# Nanobody variants against D-aminoacyl-tRNA deacylase

The target is D-aminoacyl-tRNA deacylase from Deinococcus geothermalis: MRAVLQRVTRATCTVEGRVTGATGPGLLILLGVAPEDTPETAWRLAAKIVKLRVFADETGRMNRSVQDIGGGILSISQFTLYADTRRGNRPGFSGAAAPEHARALYAEFNAALRAQGVAVGEGVFGAHMMLDLTNDGPVTLFLDTAES

The starting nanobody, numbered sequentially rather than by an antibody scheme, is: QVQLQESGGGLVQPGSSLRLSCAASGFTFSDYNMHWVRQAPGKGPEWVSIIKKDGRNTNYATSVKGRFSISRDNPSKTLYLQMNSLRPEDSAVYYCARMGDLDDDDLSIWELFPYRGQGTQVTVSS

In silico complex, binder last:
Amino acid sequence: MRAVLQRVTRATCTVEGRVTGATGPGLLILLGVAPEDTPETAWRLAAKIVKLRVFADETGRMNRSVQDIGGGILSISQFTLYADTRRGNRPGFSGAAAPEHARALYAEFNAALRAQGVAVGEGVFGAHMMLDLTNDGPVTLFLDTAES
Amino acid sequence: QVQLQESGGGLVQPGSSLRLSCAASGFTFSDYNMHWVRQAPGKGPEWVSIIKKDGRNTNYATSVKGRFSISRDNPSKTLYLQMNSLRPEDSAVYYCARMGDLDDDDLSIWELFPYRGQGTQVTVSS
């Protein structure tokens, strides 16, 4: 399972001109699901993400988590995190899970975040989504559960 | 010693409502967020809902949002789950749960919820 995390002051997802999910101060998460991922994979990654100390404390040091600031998450399914460009300039995505498995694990990941008491906005799985965000920092992290 | 006792399950038709209860003892109930977790036969556990210790902040699994309502009464140390518009896929054993420490390990959902009762059976069938 792969995630790109961006620290945001705001993020919004729209589909066909309609807002599907948003957050204020918190994280935008782009989530990719691999075929071997399980519900446990999703819960472990969610638990790690909500504890990451990427927000400033009173001294300006990154000592606060999204939970500590009472922040929200905008969670977006992004199978293209499994892009393979080694075989030409057109990306291959054979490392990504099939849509049914990816949808199930995306739902499981969002459930895991919500179980931590974090407000979670969603996109629409498989839709053409427009993301509008302000990265605050910038701070961008890449997480891969295969590399832990 | 943490003790949780679920009740209120039963056999109902689709579209029916049920209210689950959980009696808590052996800990300061008002200091902890509380959860519902369910497990259908032959399937892994599924997280259903959280209510924070203050009783005001709730979250739900997408599959139950808009149909289920979690609540708590801290003076009586009781957790509730109001289940409306029940569907066959809601059939499961429902557990009242308190989350453990998540800092160190890759755990199954049951390892995330080491504090849970015996469960109460909900069966939704025509």

All structures and binding effects here are computed estimates that only experiments could confirm.

## The CDR loops

Is mutating histidine 35 to valine, lysine 52 to tyrosine and leucine 107 to tyrosine expected to make the binder stickier? Its His35 rests against target Ala115, Lys52 hydrogen-bonds to the backbone of target Gly117, and Leu107 grazes target Glu40. No, it is predicted to be less sticky, so the starting design remains the incumbent. This candidate cannot be placed reliably on the target, leaving no contacts to explain the loss.

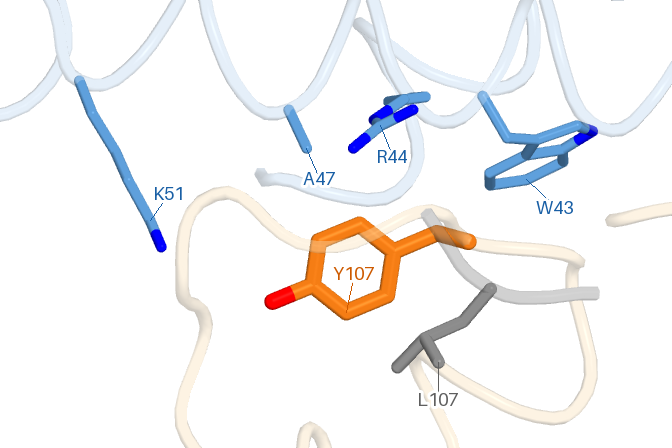
Leucine 107 to tyrosine, with the old side chain gray, the new one orange, and target Trp43, Arg44, Ala47 and Lys51 blue. Throughout, dashed lines are the polar contacts of just the one model drawn; only those that persist from model to model count as bonds in the text.

After mutating asparagine 57 to threonine, leucine 102 to isoleucine and aspartate 106 to leucine, is the nanobody predicted to bind more or less avidly? Asn57 in CDR2 has no steady partner. In CDR3, the Leu102 backbone hydrogen-bonds to target Lys51, and Asp106 forms a salt bridge with target Arg44. Far more avidly, by prediction, and this candidate becomes the incumbent. Thr57 stays unengaged, Ile102 meets target Ala47, and Leu106 lies against target Arg44 while hydrogen-bonding to it through its own backbone. Nonpolar packing may suit this helix better than the salt bridge, though no single mutation can take the credit.

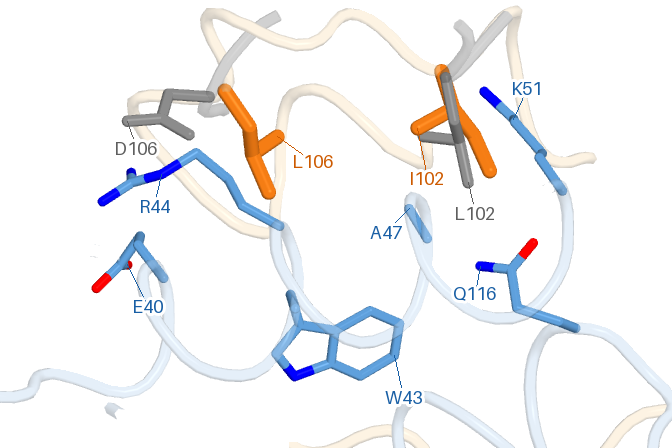
Leucine 102 to isoleucine and aspartate 106 to leucine, with target Arg44, Ala47 and Lys51.

Should isoleucine 102 to valine, at the contact with target Ala47, go into affinity maturation? It is optional: predicted binding is about the same, and the incumbent stays. Valine still reaches Ala47, and binder Ile50 now meets target Ala115. Isoleucine's extra carbon appears dispensable.

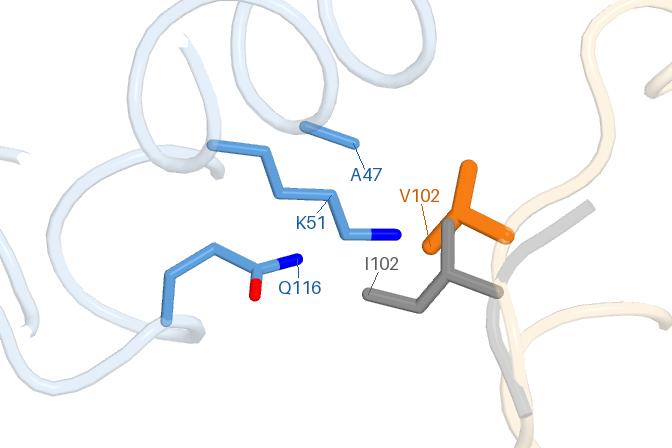
Isoleucine 102 to valine, with target Ala47, Lys51 and Gln116.

How would threonine 57 to asparagine, isoleucine 102 to valine and leucine 107 to lysine change the interaction? Binder Thr57 has no lasting contact, Ile102 touches target Ala47, and Leu107 brushes target Glu40. They are predicted to strengthen it slightly, and all three carry forward. Contacts at these positions hardly change. Lysine may benefit from the negative charge of nearby Glu40, but its effect is not isolated.

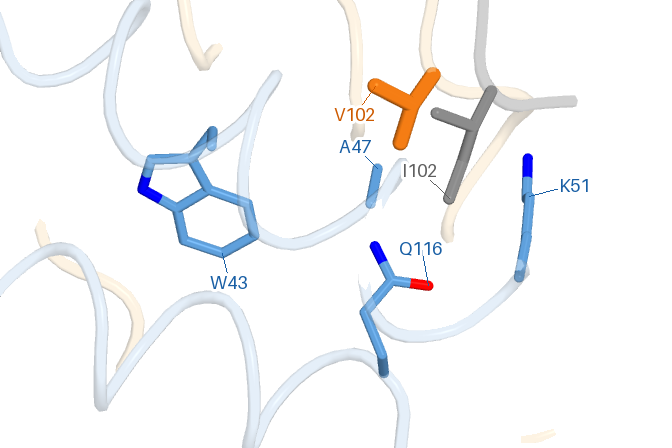
Isoleucine 102 to valine, with target Trp43, Ala47, Lys51 and Gln116.

## CDR3 and the target helix around Trp43

Does the binder gain or lose predicted affinity with valine 102 to leucine, leucine 106 to isoleucine and lysine 107 to arginine? Its Val102 touches target Ala47, Leu106 lies against target Glu40 and Arg44, and Lys107 skims that glutamate. It loses predicted affinity, and the incumbent stands. Leu102 trades Ala47 for target Lys51 and Gln116, Ile106 keeps Arg44 but leaves Glu40, and Arg107 only grazes the pair. Binder Ile109 and Phe113 also lose packing against target Glu40 and Trp43 respectively, so a looser fit along the helix may be responsible.

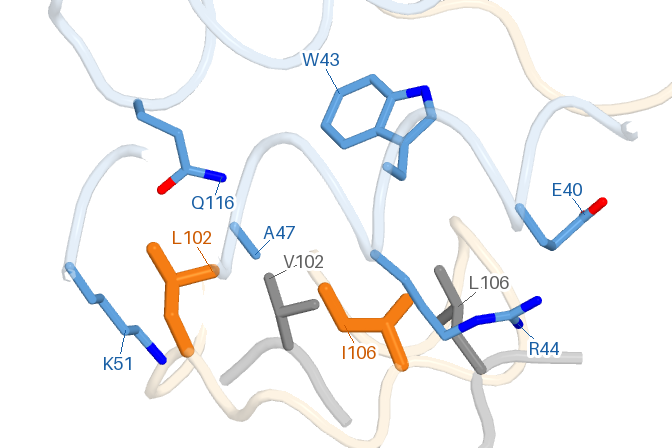
Leucine 106 to isoleucine and valine 102 to leucine, with target Glu40, Arg44, Ala47 and Lys51.

Are leucine 106 to tyrosine, lysine 107 to asparagine and serine 108 to asparagine expected to make the binder stickier? Leu106 rests on target Glu40 and Arg44, while the other two just reach Glu40. No, it is predicted to be far less sticky, and the candidate is dropped. Tyr106 hydrogen-bonds to the backbone of both target residues, and the asparagines make only glancing contact. Despite new contacts with target Lys51 and Ala115, hydrogen bonds disappear from binder Asn59 to target Val118 and from binder Thr62 to target Arg114 and Glu122. That distant disruption may explain the loss.

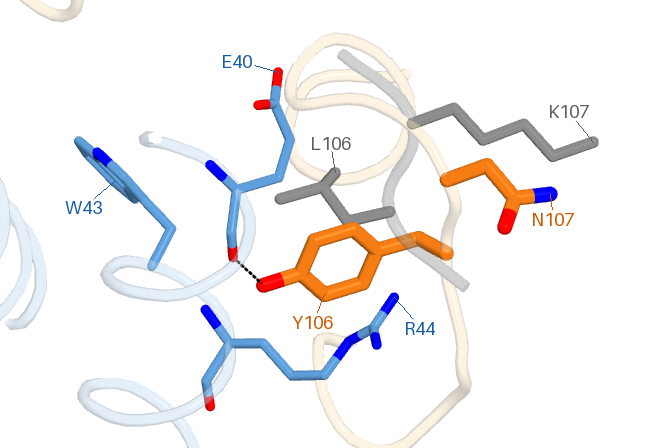
Leucine 106 to tyrosine and lysine 107 to asparagine, with target Glu40, Trp43 and Arg44.

After isoleucine 109 to methionine, is the nanobody expected to bind more or less avidly? Ile109 nestles against target Pro39, Glu40 and Trp43, and its backbone hydrogen-bonds to Glu40. Apparently neither: computed binding looks unchanged, so isoleucine stays. Methionine keeps the same contacts despite some shifts elsewhere, suggesting that either hydrophobic side chain fills this spot.

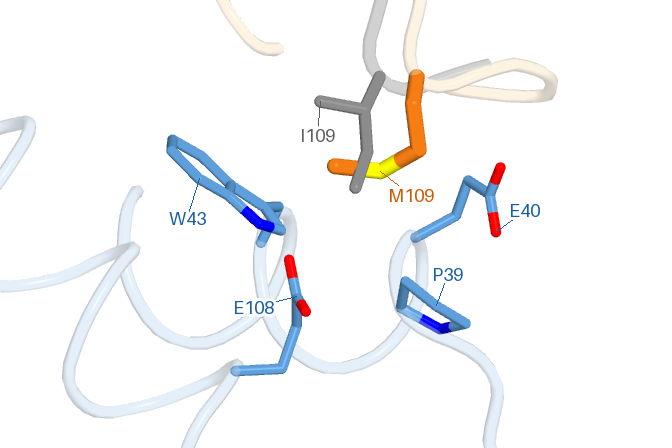
Isoleucine 109 to methionine, with target Pro39, Glu40, Trp43 and Glu108.

Should glycine 100 to isoleucine, at a CDR3 position with no stable target contact, go into affinity maturation? Yes, it boosts predicted binding and joins the incumbent. Isoleucine finds no steady partner either, but neighboring Met99 shifts from target Ala115 to target Trp43, which binder Phe113 leaves. Replacing flexible glycine may stiffen or reshape the loop; direct contacts do not explain the gain.

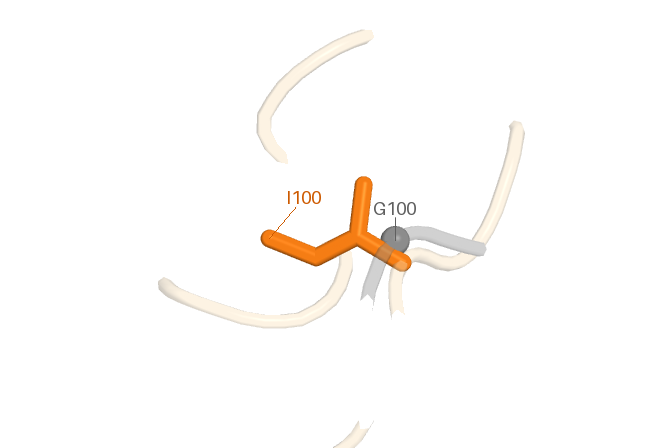
Glycine 100 to isoleucine, with no target residue close enough to draw.

How would leucine 106 to alanine, where the binder lies against target Glu40 and Arg44, change the interaction? It is expected to weaken it, so leucine remains. Alanine keeps the backbone hydrogen bond to Arg44 but loses the packing, and binder Ile109 lets go of Glu40. A new salt bridge from binder Asp101 to target Lys51 does not compensate. Position 106 probably needs more bulk to cover the nonpolar stem of the arginine.

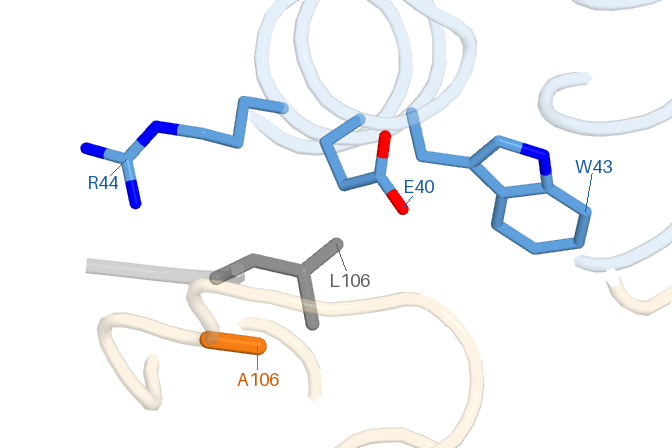
Leucine 106 to alanine, with target Glu40, Trp43 and Arg44.

## CDR2 and the target surface around Arg114

Does the binder gain or lose computed affinity with asparagine 59 to aspartate? Asn59 leans on target Arg114 and hydrogen-bonds to the target backbone at Arg114 and Val118. It gains a little predicted affinity, and this candidate becomes the incumbent. Aspartate keeps the packing and exchanges the hydrogen bonds for a salt bridge with Arg114. Charge pairing plausibly supplies the edge, even though binder Lys65 now brings its positive charge near that arginine. Binder Met99 also regains target Ala115, and Phe113 regains target Trp43.

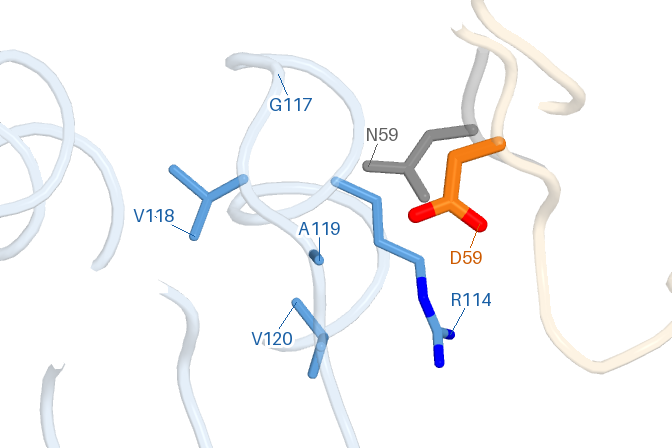
Asparagine 59 to aspartate, with target Arg114, Gly117 and Val118.

Are aspartate 54 to asparagine, aspartate 59 to asparagine and valine 102 to isoleucine expected to make the binder stickier? Asp54 has no regular partner, Asp59 pairs with target Arg114, and Val102 touches target Ala47. No, predicted binding is essentially unchanged, and the incumbent stays. Asn54 remains unengaged, Asn59 recovers its bonds to the target backbone, and Ile102 spans target Trp43, Ala47 and Gln116. The wider packing may offset the lost salt bridge.

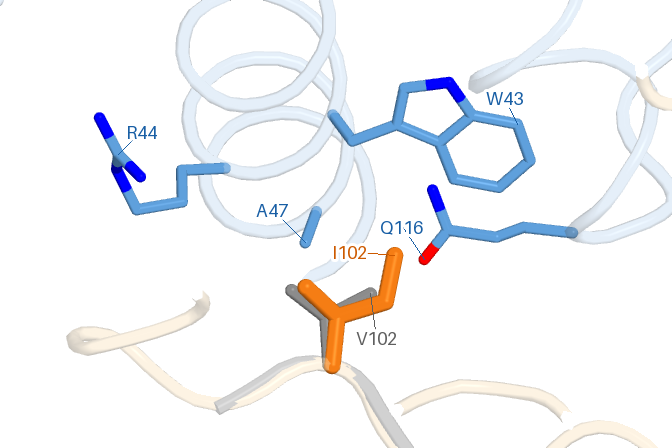
Valine 102 to isoleucine, with target Trp43, Arg44, Ala47 and Gln116.

## Around target Gly117, Arg44 and Glu40

After leucine 106 to tyrosine alone, at the contact with target Arg44, is the nanobody predicted to bind more or less avidly? Neither, by prediction, and leucine is retained. Tyrosine covers target Glu40 and Arg44 and hydrogen-bonds with the latter. Binder Asp101 and Asp105 gain salt bridges to target Lys51 and Arg44 respectively, while Val102 leaves target Ala47. A large ring seems tolerated, so the earlier loss with tyrosine probably involves the accompanying asparagines or the different background.

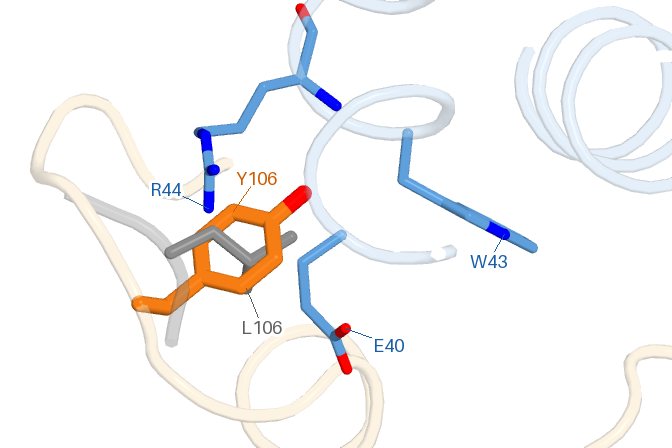
Leucine 106 to tyrosine, with target Glu40, Trp43 and Arg44.

Should lysine 52 to asparagine, valine 102 to leucine and leucine 106 to isoleucine go into affinity maturation? The old residues contact target Gly117, Ala47 and Arg44 respectively. The mutations are optional: modelled binding seems unaffected, and none carries forward. Asn52 loses Gly117, Leu102 merely brushes target Lys51, and Ile106 rests on target Glu40 while keeping its backbone bond to Arg44. New salt bridges from binder Asp101 and Asp103 to Lys51 may balance the losses.

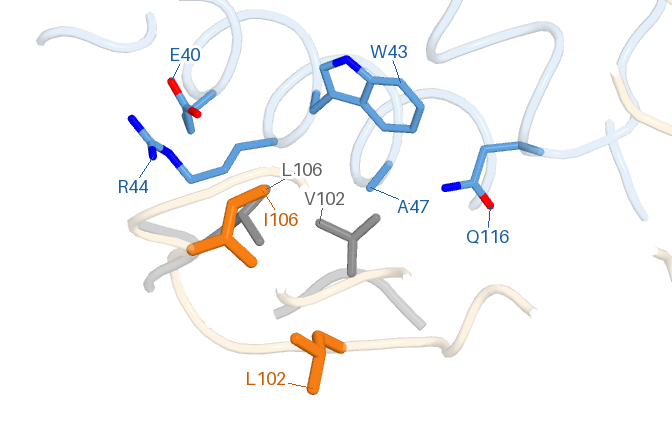
Leucine 106 to isoleucine and valine 102 to leucine, with target Glu40, Arg44, Ala47 and Gln116.

How would serine 108 to histidine, at a glancing contact with target Glu40, change the interaction? It is predicted to make little difference, so serine stays. Histidine also only skims Glu40, which probably leaves its ring little to contribute.

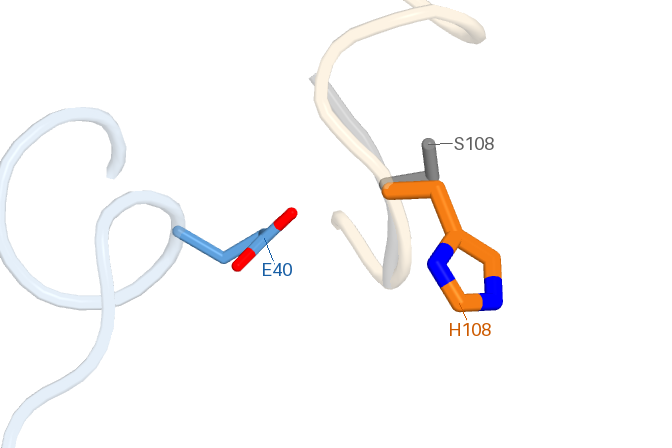
Serine 108 to histidine, with target Glu40.

## The whole interface

The best design overall is the last incumbent: QVQLQESGGGLVQPGSSLRLSCAASGFTFSDYNMHWVRQAPGKGPEWVSIIKKDGRNTDYATSVKGRFSISRDNPSKTLYLQMNSLRPEDSAVYYCARMIDVDDDLKSIWELFPYRGQGTQVTVSS

It carries asparagine 59 to aspartate, glycine 100 to isoleucine, leucine 102 to valine, aspartate 106 to leucine and leucine 107 to lysine. Its interface is modelled confidently, and its predicted binding is far better than the starting design's.

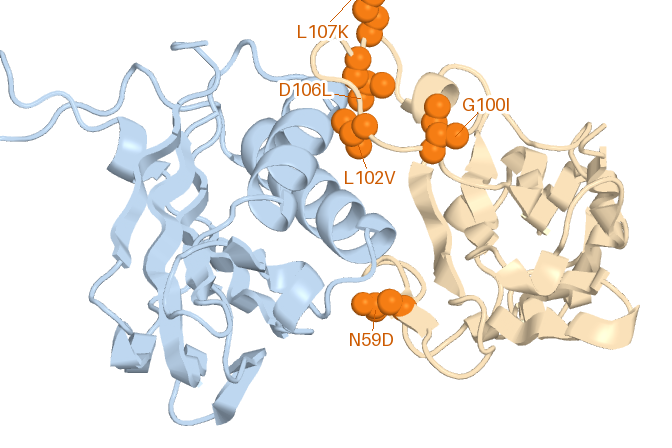
The final complex, with the target pale blue, the binder pale orange and side chains that differ from the start as orange spheres.

The predictions favor a binder that covers target Trp43 and Ala115 with nonpolar side chains, here framework Trp47 and CDR3 Met99, Ile109, Leu112 and Phe113. Along the Trp43 helix, they favor valine or isoleucine at binder position 102 against target Ala47, and a bulky residue such as leucine or tyrosine at 106 against target Arg44. Position 109 accepts isoleucine or methionine, and 100 does better with isoleucine than glycine despite lacking steady target contact. Near target Arg114 the favored chemistry is polar, with hydrogen bonds from binder Thr62 and a slight preference for aspartate at 59.

The predictions argue against shrinking binder position 106 to alanine, and against the joint mutation of 35, 52 and 107 to valine, tyrosine and tyrosine. They also disfavor CDR3 combinations that loosen the helix packing or disturb the hydrogen bonds around target Arg114, and added salt bridges to target Lys51 are no dependable substitute.